Scientist: The target is a DUF3788 family protein from Lachnospiraceae, possibly a single domain of it, and the binder is a nanobody. Numbering runs sequentially along each chain.

Target: MAKSIYLEKAMLSDELTLAVEVSGYKQQWDEIIRYLAETYVDFSQEWKYYGKAWGWTLMLKSKSKTLCYITPAQEYFQVSVIFNDKGRALAAAYDLPETVLQAVEASKSNPKNIPYDFDIRTNTDTDIAKRLIEIRSKT

Starting nanobody: QVQLQESGGGLVQAGGSLRLSCAASGSVSSISAMGWYRQAPGKQREFVAISLGGRLLYAGSVKGRFTISRDNAKNTVYLQMNSLEPEDTAVYYCNVYKAGTHYWGQGTQVTVSA

In silico complex, binder last:
Amino acid sequence: MAKSIYLEKAMLSDELTLAVEVSGYKQQWDEIIRYLAETYVDFSQEWKYYGKAWGWTLMLKSKSKTLCYITPAQEYFQVSVIFNDKGRALAAAYDLPETVLQAVEASKSNPKNIPYDFDIRTNTDTDIAKRLIEIRSKT
Amino acid sequence: QVQLQESGGGLVQAGGSLRLSCAASGSVSSISAMGWYRQAPGKQREFVAISLGGRLLYAGSVKGRFTISRDNAKNTVYLQMNSLEPEDTAVYYCNVYKAGTHYWGQGTQVTVSA
């Protein structure tokens, strides 16, 4: 599970939004949000607090289905996706880097409802994340 | 409404230092963040430094050279700019973030000569 750099419960959602706005990863963050908003019906986003151990993360949904979580870290962010057996099988049909495919397969050992966490540092990472989210959305 | 009064800009040689101040007045209760942005001619305004919820955040290009500080009793934010380079030449804008809204100062010119 991704650990946020924003651990304090008292932080407000507009303060979290401002923190992303001034980050070095705003472009990649906004591109994922834009892609999801344009691609999925009834798209919504909500900041969620998971206690002092894990902190604040942005939950992204289509209707009632959670597509992913986006979690700010130091100088990058993580996209977190929950895969089931159908999703892991579908991922093998995608043209994804071998290291990503291995990590998606290894996620079957995660406790139930614990996502696979993927680091976003570059625009190429953003493209991979869109593929992971698409797999989640179909399964 | 928040009113912002900036000071401290000017002309300085490369390697020099300047200190900017910005005092906020008006509806100053519950200010979430105070900070600095800058805009060079022909470029978009860019983030420099912000004091947000007790955290100090810096653009990568100024980290280690610039220091932001905040006096909450005076509702004043300061930017200490050391080791100035010609690339730091810009209009520097004070910014207050309150209740989801950005408030901007008029800007103060900083010019760094080679």
């Amino acid at each position: 599970m991704a650990k946020s750099i924003y651990l304090e419960k008292a932080m407000l959602s507009d303060e979290l939004t401002l923190a992303v706005e001034v980050s070095g990863y705003k472009q990649q963050w906004d591109e994922i949000i834009r892609y999801l908003a344009e691609t999925y019906v009834d798209f919504s986003q909500e900041w969620k607090y998971y206690g002092k151990a894990w902190g604040w993360t942005l939950m992204l949904k289509s209707k009632s289905k959670t597509l992913c979580y986006i979690t700010p870290a130091q100088e990058y962010f993580q996209v977190s996706v929950i895969f089931n057996d159908k999703g892991r099988a579908l991922a093998a049909a995608y043209d994804l880097p071998e290291t990503v495919l291995q990590a998606v397969e290894a996620s079957k050992s995660n406790p139930k409802n614990i996502p696979y966490d993927f680091d976003i540092r570059t625009n190429t990472d953003t493209d991979i994340a869109k593929r992971l989210i698409e797999i989640r959305s179909k399964t | 409404q928040v009113q912002l009064q900036e000071s401290g800009g000017g002309l300085v040689q490369a390697g020099g230092s300047l200190r900017l101040s910005c005092a906020a007045s008006g509806s100053v209760s519950s200010i979430s963040a105070m900070g600095w942005y800058r805009q060079a001619p022909g470029k978009q305004r860019e983030f420099v430094a912000i004091s947000l919820g007790g955290r100090l955040l810096y653009a990568g290009s100024v980290k280690g050279r610039f220091t932001i500080s905040r006096d909450n009793a005076k509702n004043t934010v300061y930017l200490q700019m050391n080791s100035l380079e010609p690339e730091d030449t810009a209009v520097y804008y004070c910014n207050v973030y309150k209740a989801g809204t950005h408030y901007w100062g008029q800007g103060t010119q900083v010019t760094v000569s080679a």

Where is the site?

Colleague: It spans the target's helical residues D14, E15, L18, A19 and V22, and loop residues I5 to E8, M11, L12, Q74 and E75. Every structure and binding change here is a computed prediction rather than an observation.

Scientist: Does R55D/Y97P make this a weaker binder?

Colleague: Yes, far weaker by prediction. The binder's R55, in CDR2, rests against target Y6, while Y97, in CDR3, contacts target D14 and L18 and hydrogen-bonds to D14's backbone. The variant has no reliable placement. Aspartate brings negative charge to an acidic site and proline restricts the backbone, so either could be responsible.

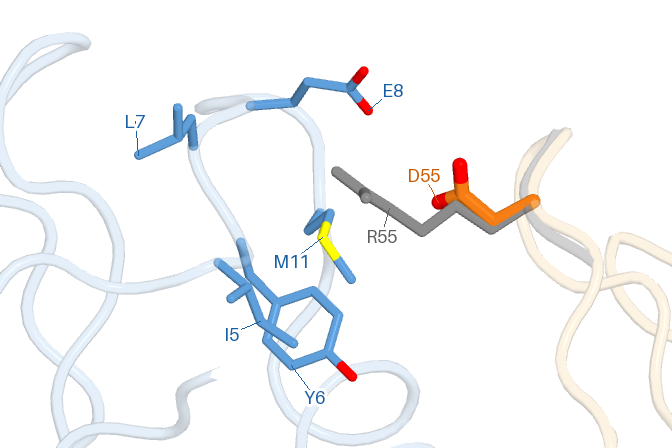
R55D overlaid on the earlier pose near I5, Y6 and E8, with the old side chain gray, the new one orange and target residues blue. These views use one predicted model apiece and draw its polar contacts as dashes; some don't hold up in repeat predictions, and the text doesn't count them.

Scientist: I need something at least as good as the working design. Does L52G/A99Q clear that bar?

Colleague: No, it is predicted to fall far short, with no dependable binding mode. L52, in CDR2, lies against the target helix at E15, L18 and A19, whereas A99, in CDR3, only grazes D14. Glycine removes that leucine's whole side chain, making it the likelier cause.

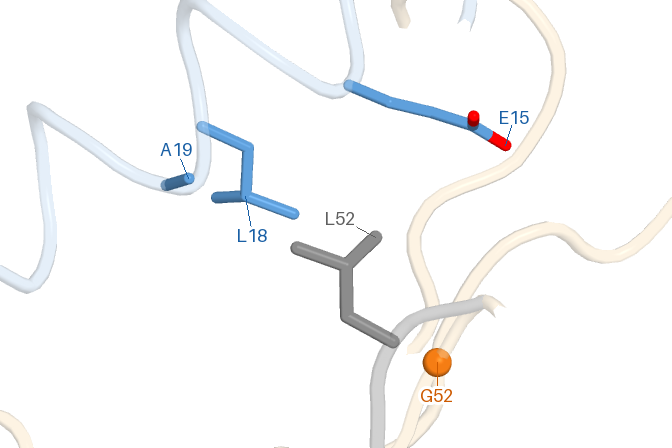
L52G overlaid on the earlier pose beside target E15, L18 and A19.

Scientist: What's the likely effect of L52K?

Colleague: A large predicted loss. Leucine's helix contacts give way to an uncertain pose. Although target E15 is acidic, this spot beside L18 and A19 seems to need a hydrophobic side chain.

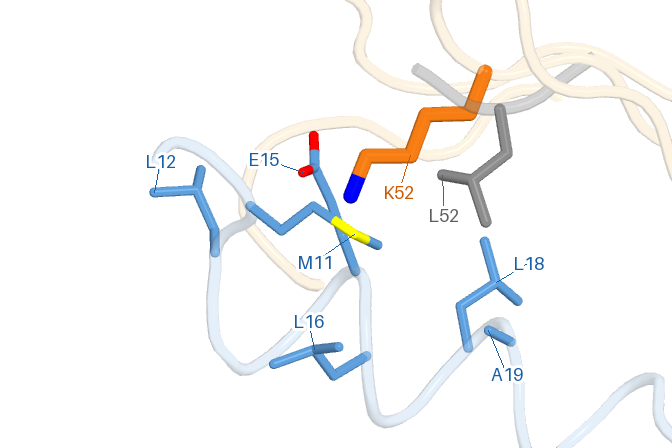
L52K overlaid on the earlier pose near target E15, L18 and A19.

Scientist: Does S32K weaken binding?

Colleague: Yes, in the prediction, so we keep the starting design. Serine and lysine at this CDR1 position both touch target E15, but no salt bridge appears. The contacts don't explain the loss.

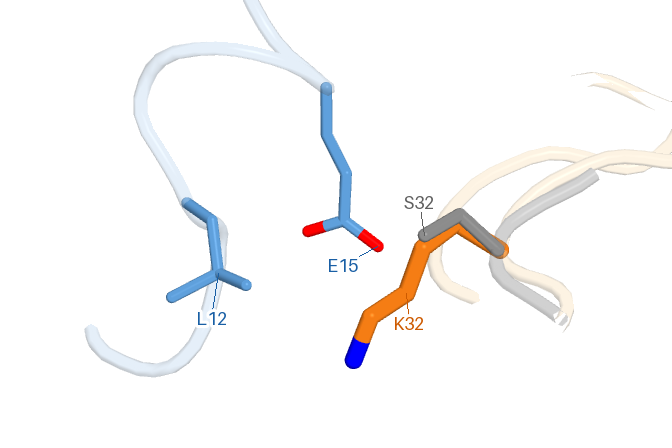
S32K beside target L12 and E15.

Scientist: Does L52I/A99Q at least match the working design?

Colleague: It is predicted to surpass it, and becomes the working design. I52 keeps leucine's contacts with E15, L18 and A19, and Q99 still just brushes D14. Elsewhere, the binder's S32 gains a hydrogen bond to E15, and R55 reaches target I5. Isoleucine's branching may seat the binder better, though neither mutation is isolated.

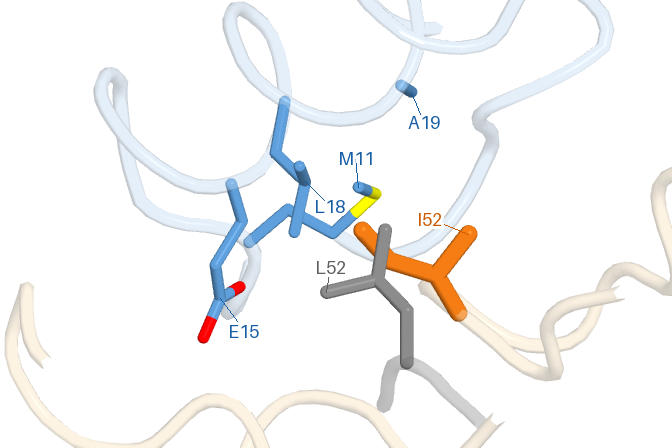
L52I among target M11, E15, L18 and A19.

Scientist: What should I expect from G53K/H102R?

Colleague: Much weaker predicted binding. G53, in CDR2, skims target Y6, E8 and M11, and H102, in CDR3, leans on L18. With two long, charged replacements, the binder has no convincing position. Crowding at 53 or charge beside L18 might explain it.

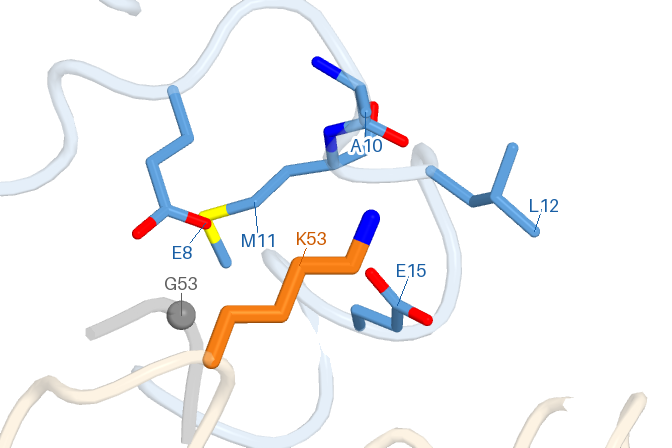
G53K overlaid on the earlier pose near target E8, M11, L12 and E15.

Scientist: Is G53L/G54N a weaker binder?

Colleague: Far weaker, the model suggests, and its placement is unresolved. Both CDR2 glycines make only slight contact, G54 with target E8. They may provide clearance, or allow backbone angles that other residues adopt less easily.

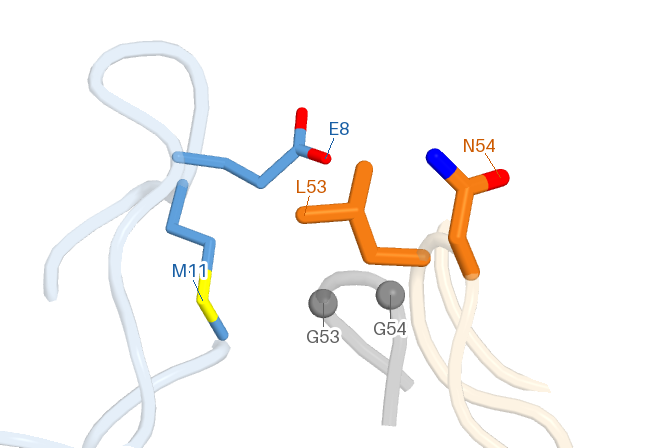
G53L/G54N near target E8 and M11.

Scientist: Does I50N/H102F hold its own against the working design?

Colleague: No, it is predicted to be much worse. The binder's I50, in CDR2, lightly touches target L18 and V22, and H102 also meets L18. The variant has no trustworthy pose, so the contacts can't tell us which mutation matters.

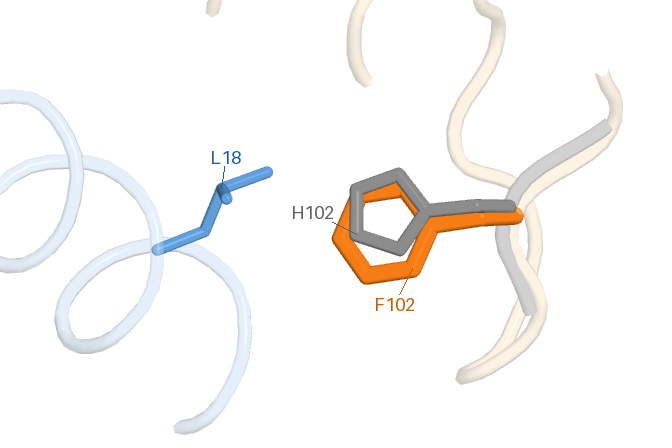
H102F overlaid on the earlier pose beside target L18.

Scientist: What is G53P/L56N likely to do?

Colleague: Likely a large loss in predicted binding. P53 now presses on target E15, while N56 loses the CDR2 backbone hydrogen bond that L56 makes to target Q74. The binder's S32 loses its bond to E15, and I52 leaves E15 and L18. A new H102 bond to target E21 doesn't compensate. The pair apparently unseats CDR2.

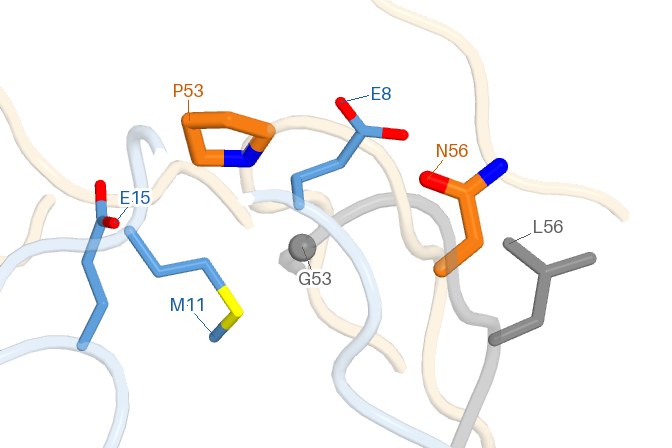
G53P/L56N with target E8, M11 and E15.

Scientist: Does S32D/G53S weaken it?

Colleague: Yes, greatly, by prediction, leaving no credible pose. Aspartate replaces a hydrogen-bond donor to target E15 with a like charge, which could repel it. Serine also adds a side chain where G53 skirts the target loop, so the blame may be shared.

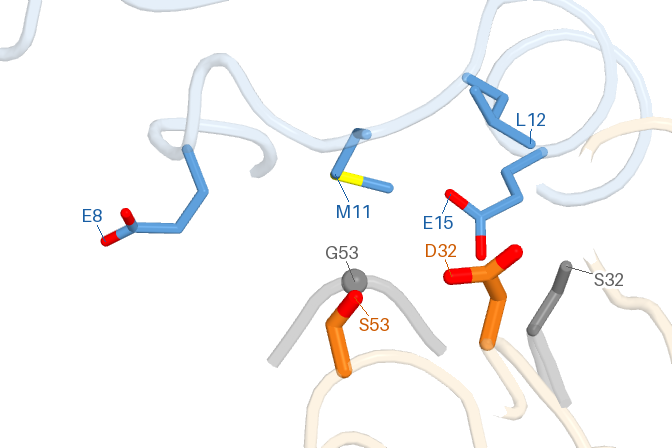
S32D/G53S near target E8, M11, L12 and E15.

Scientist: Does R55Y meet the working design's standard?

Colleague: It exceeds it in the prediction, and we carry it forward. Arginine contacts target I5 and Y6 and hydrogen-bonds to I5's backbone. Tyrosine instead lies against Y6, E8 and M11 and bonds to L7's backbone. Its ring plausibly suits the aromatic and methionine surfaces while its hydroxyl offers a polar anchor.

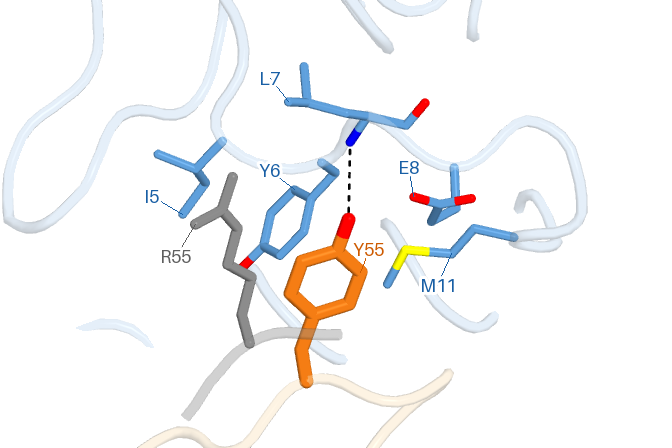
R55Y against target I5, Y6, L7, E8 and M11.

Scientist: What's the likely effect of G100I?

Colleague: No real predicted change, so G100 stays. Isoleucine turns this CDR3 position's glancing contact with target D14 into a fuller one, and Y55 adds a bond to E8's backbone. Hydrophobic bulk beside an aspartate may simply offer little.

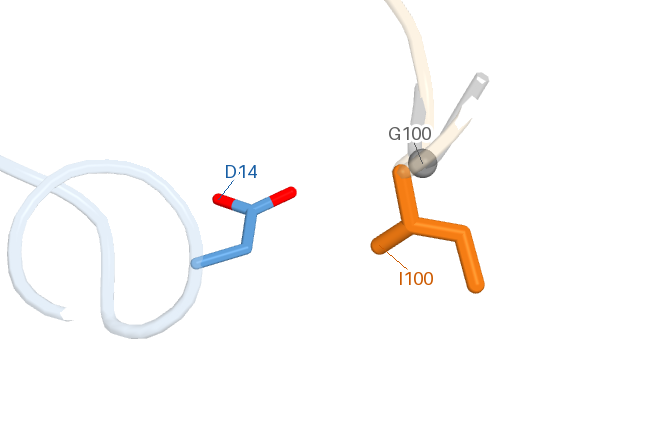
G100I beside target D14.

Scientist: Does I50S/Y97F make a weaker binder?

Colleague: Stronger, in fact, by prediction, and it becomes the working design. S50 gives up isoleucine's faint contacts with L18 and V22. F97 loses tyrosine's hydrogen bond to D14 but stays against D14 and L18, and Y55 gains a bond to E8's backbone. The ring seems to matter more than the hydroxyl, though neither mutation can take sole credit.

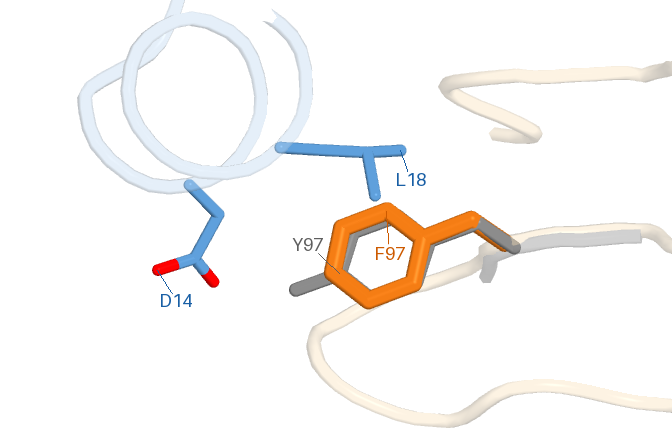
Y97F against target D14 and L18.

Scientist: Is I52M at least as good as the working design?

Colleague: No, the model puts it far behind. Methionine keeps isoleucine's contacts with E15 and L18 and adds A19. The binder also gains hydrogen bonds from G100's backbone to D14 and from H102 to E21, but S32 loses its bond to E15. Perhaps the longer, more flexible side chain shifts the fit; hydrophobicity alone seems insufficient.

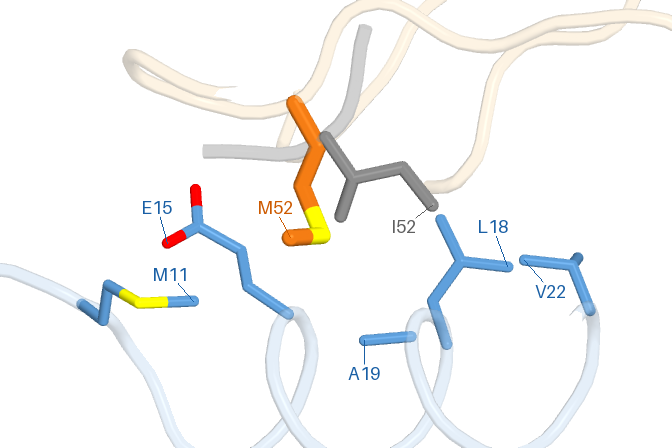
I52M among target E15, L18, A19 and V22.

Scientist: What would Y55S/F97M do?

Colleague: It is predicted to weaken binding sharply. Serine loses tyrosine's bonds to the L7 and E8 backbone and only brushes Y6 and M11. M97 still contacts D14 and L18. The lost contacts point toward position 55, though both rings go at once.

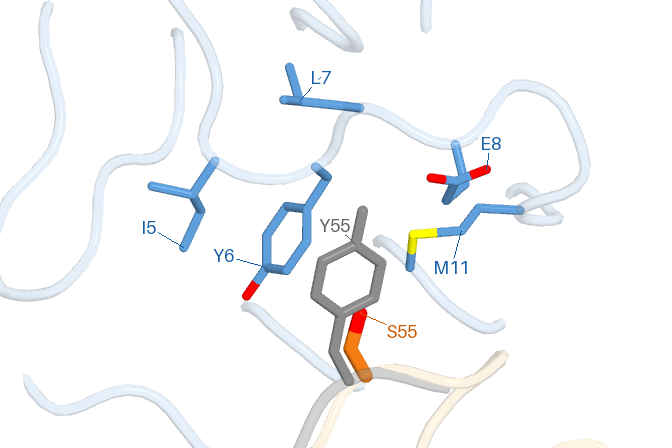
Y55S near target Y6, L7, E8 and M11.

Scientist: Which design is best overall?

Colleague: The one with I50S/L52I/R55Y/Y97F/A99Q, which is predicted to bind far better than the start, with a confidently modelled interface.

Its sequence is: QVQLQESGGGLVQAGGSLRLSCAASGSVSSISAMGWYRQAPGKQREFVASSIGGYLLYAGSVKGRFTISRDNAKNTVYLQMNSLEPEDTAVYYCNVFKQGTHYWGQGTQVTVSA

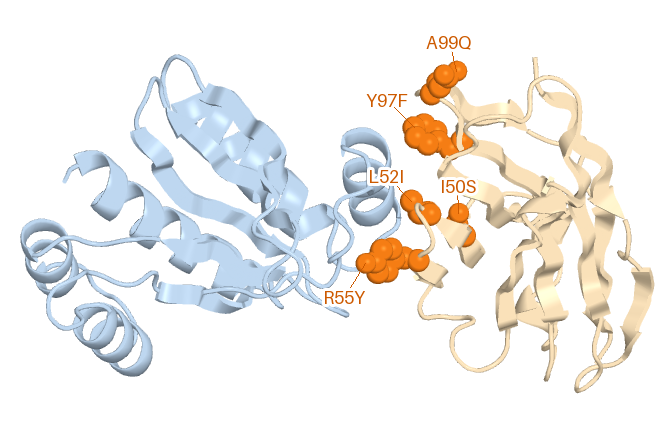
The final complex, with the target pale blue, the binder pale orange and side chains that differ from the start as orange spheres.

Scientist: So what does this target want from a binder?

Colleague: The predictions favor a branched hydrophobic residue, I52, against target E15 and L18, and an aromatic ring, F97, against D14 and L18. On the target loop they favor Y55, which covers Y6, E8 and M11 and hydrogen-bonds to the backbone. A small donor, S32, suits E15. The binder's F47 and L57 meet target V22 and A19, and its K63 forms a salt bridge with E75, though those positions are untested.

The predictions argue against lysine or methionine at 52 and lysine at 32. More tentatively, since the evidence comes from paired mutations, they favor keeping G53, G54, L56 and H102, and avoiding glycine at 52, proline at 97, serine at 55 and aspartate at 32 or 55.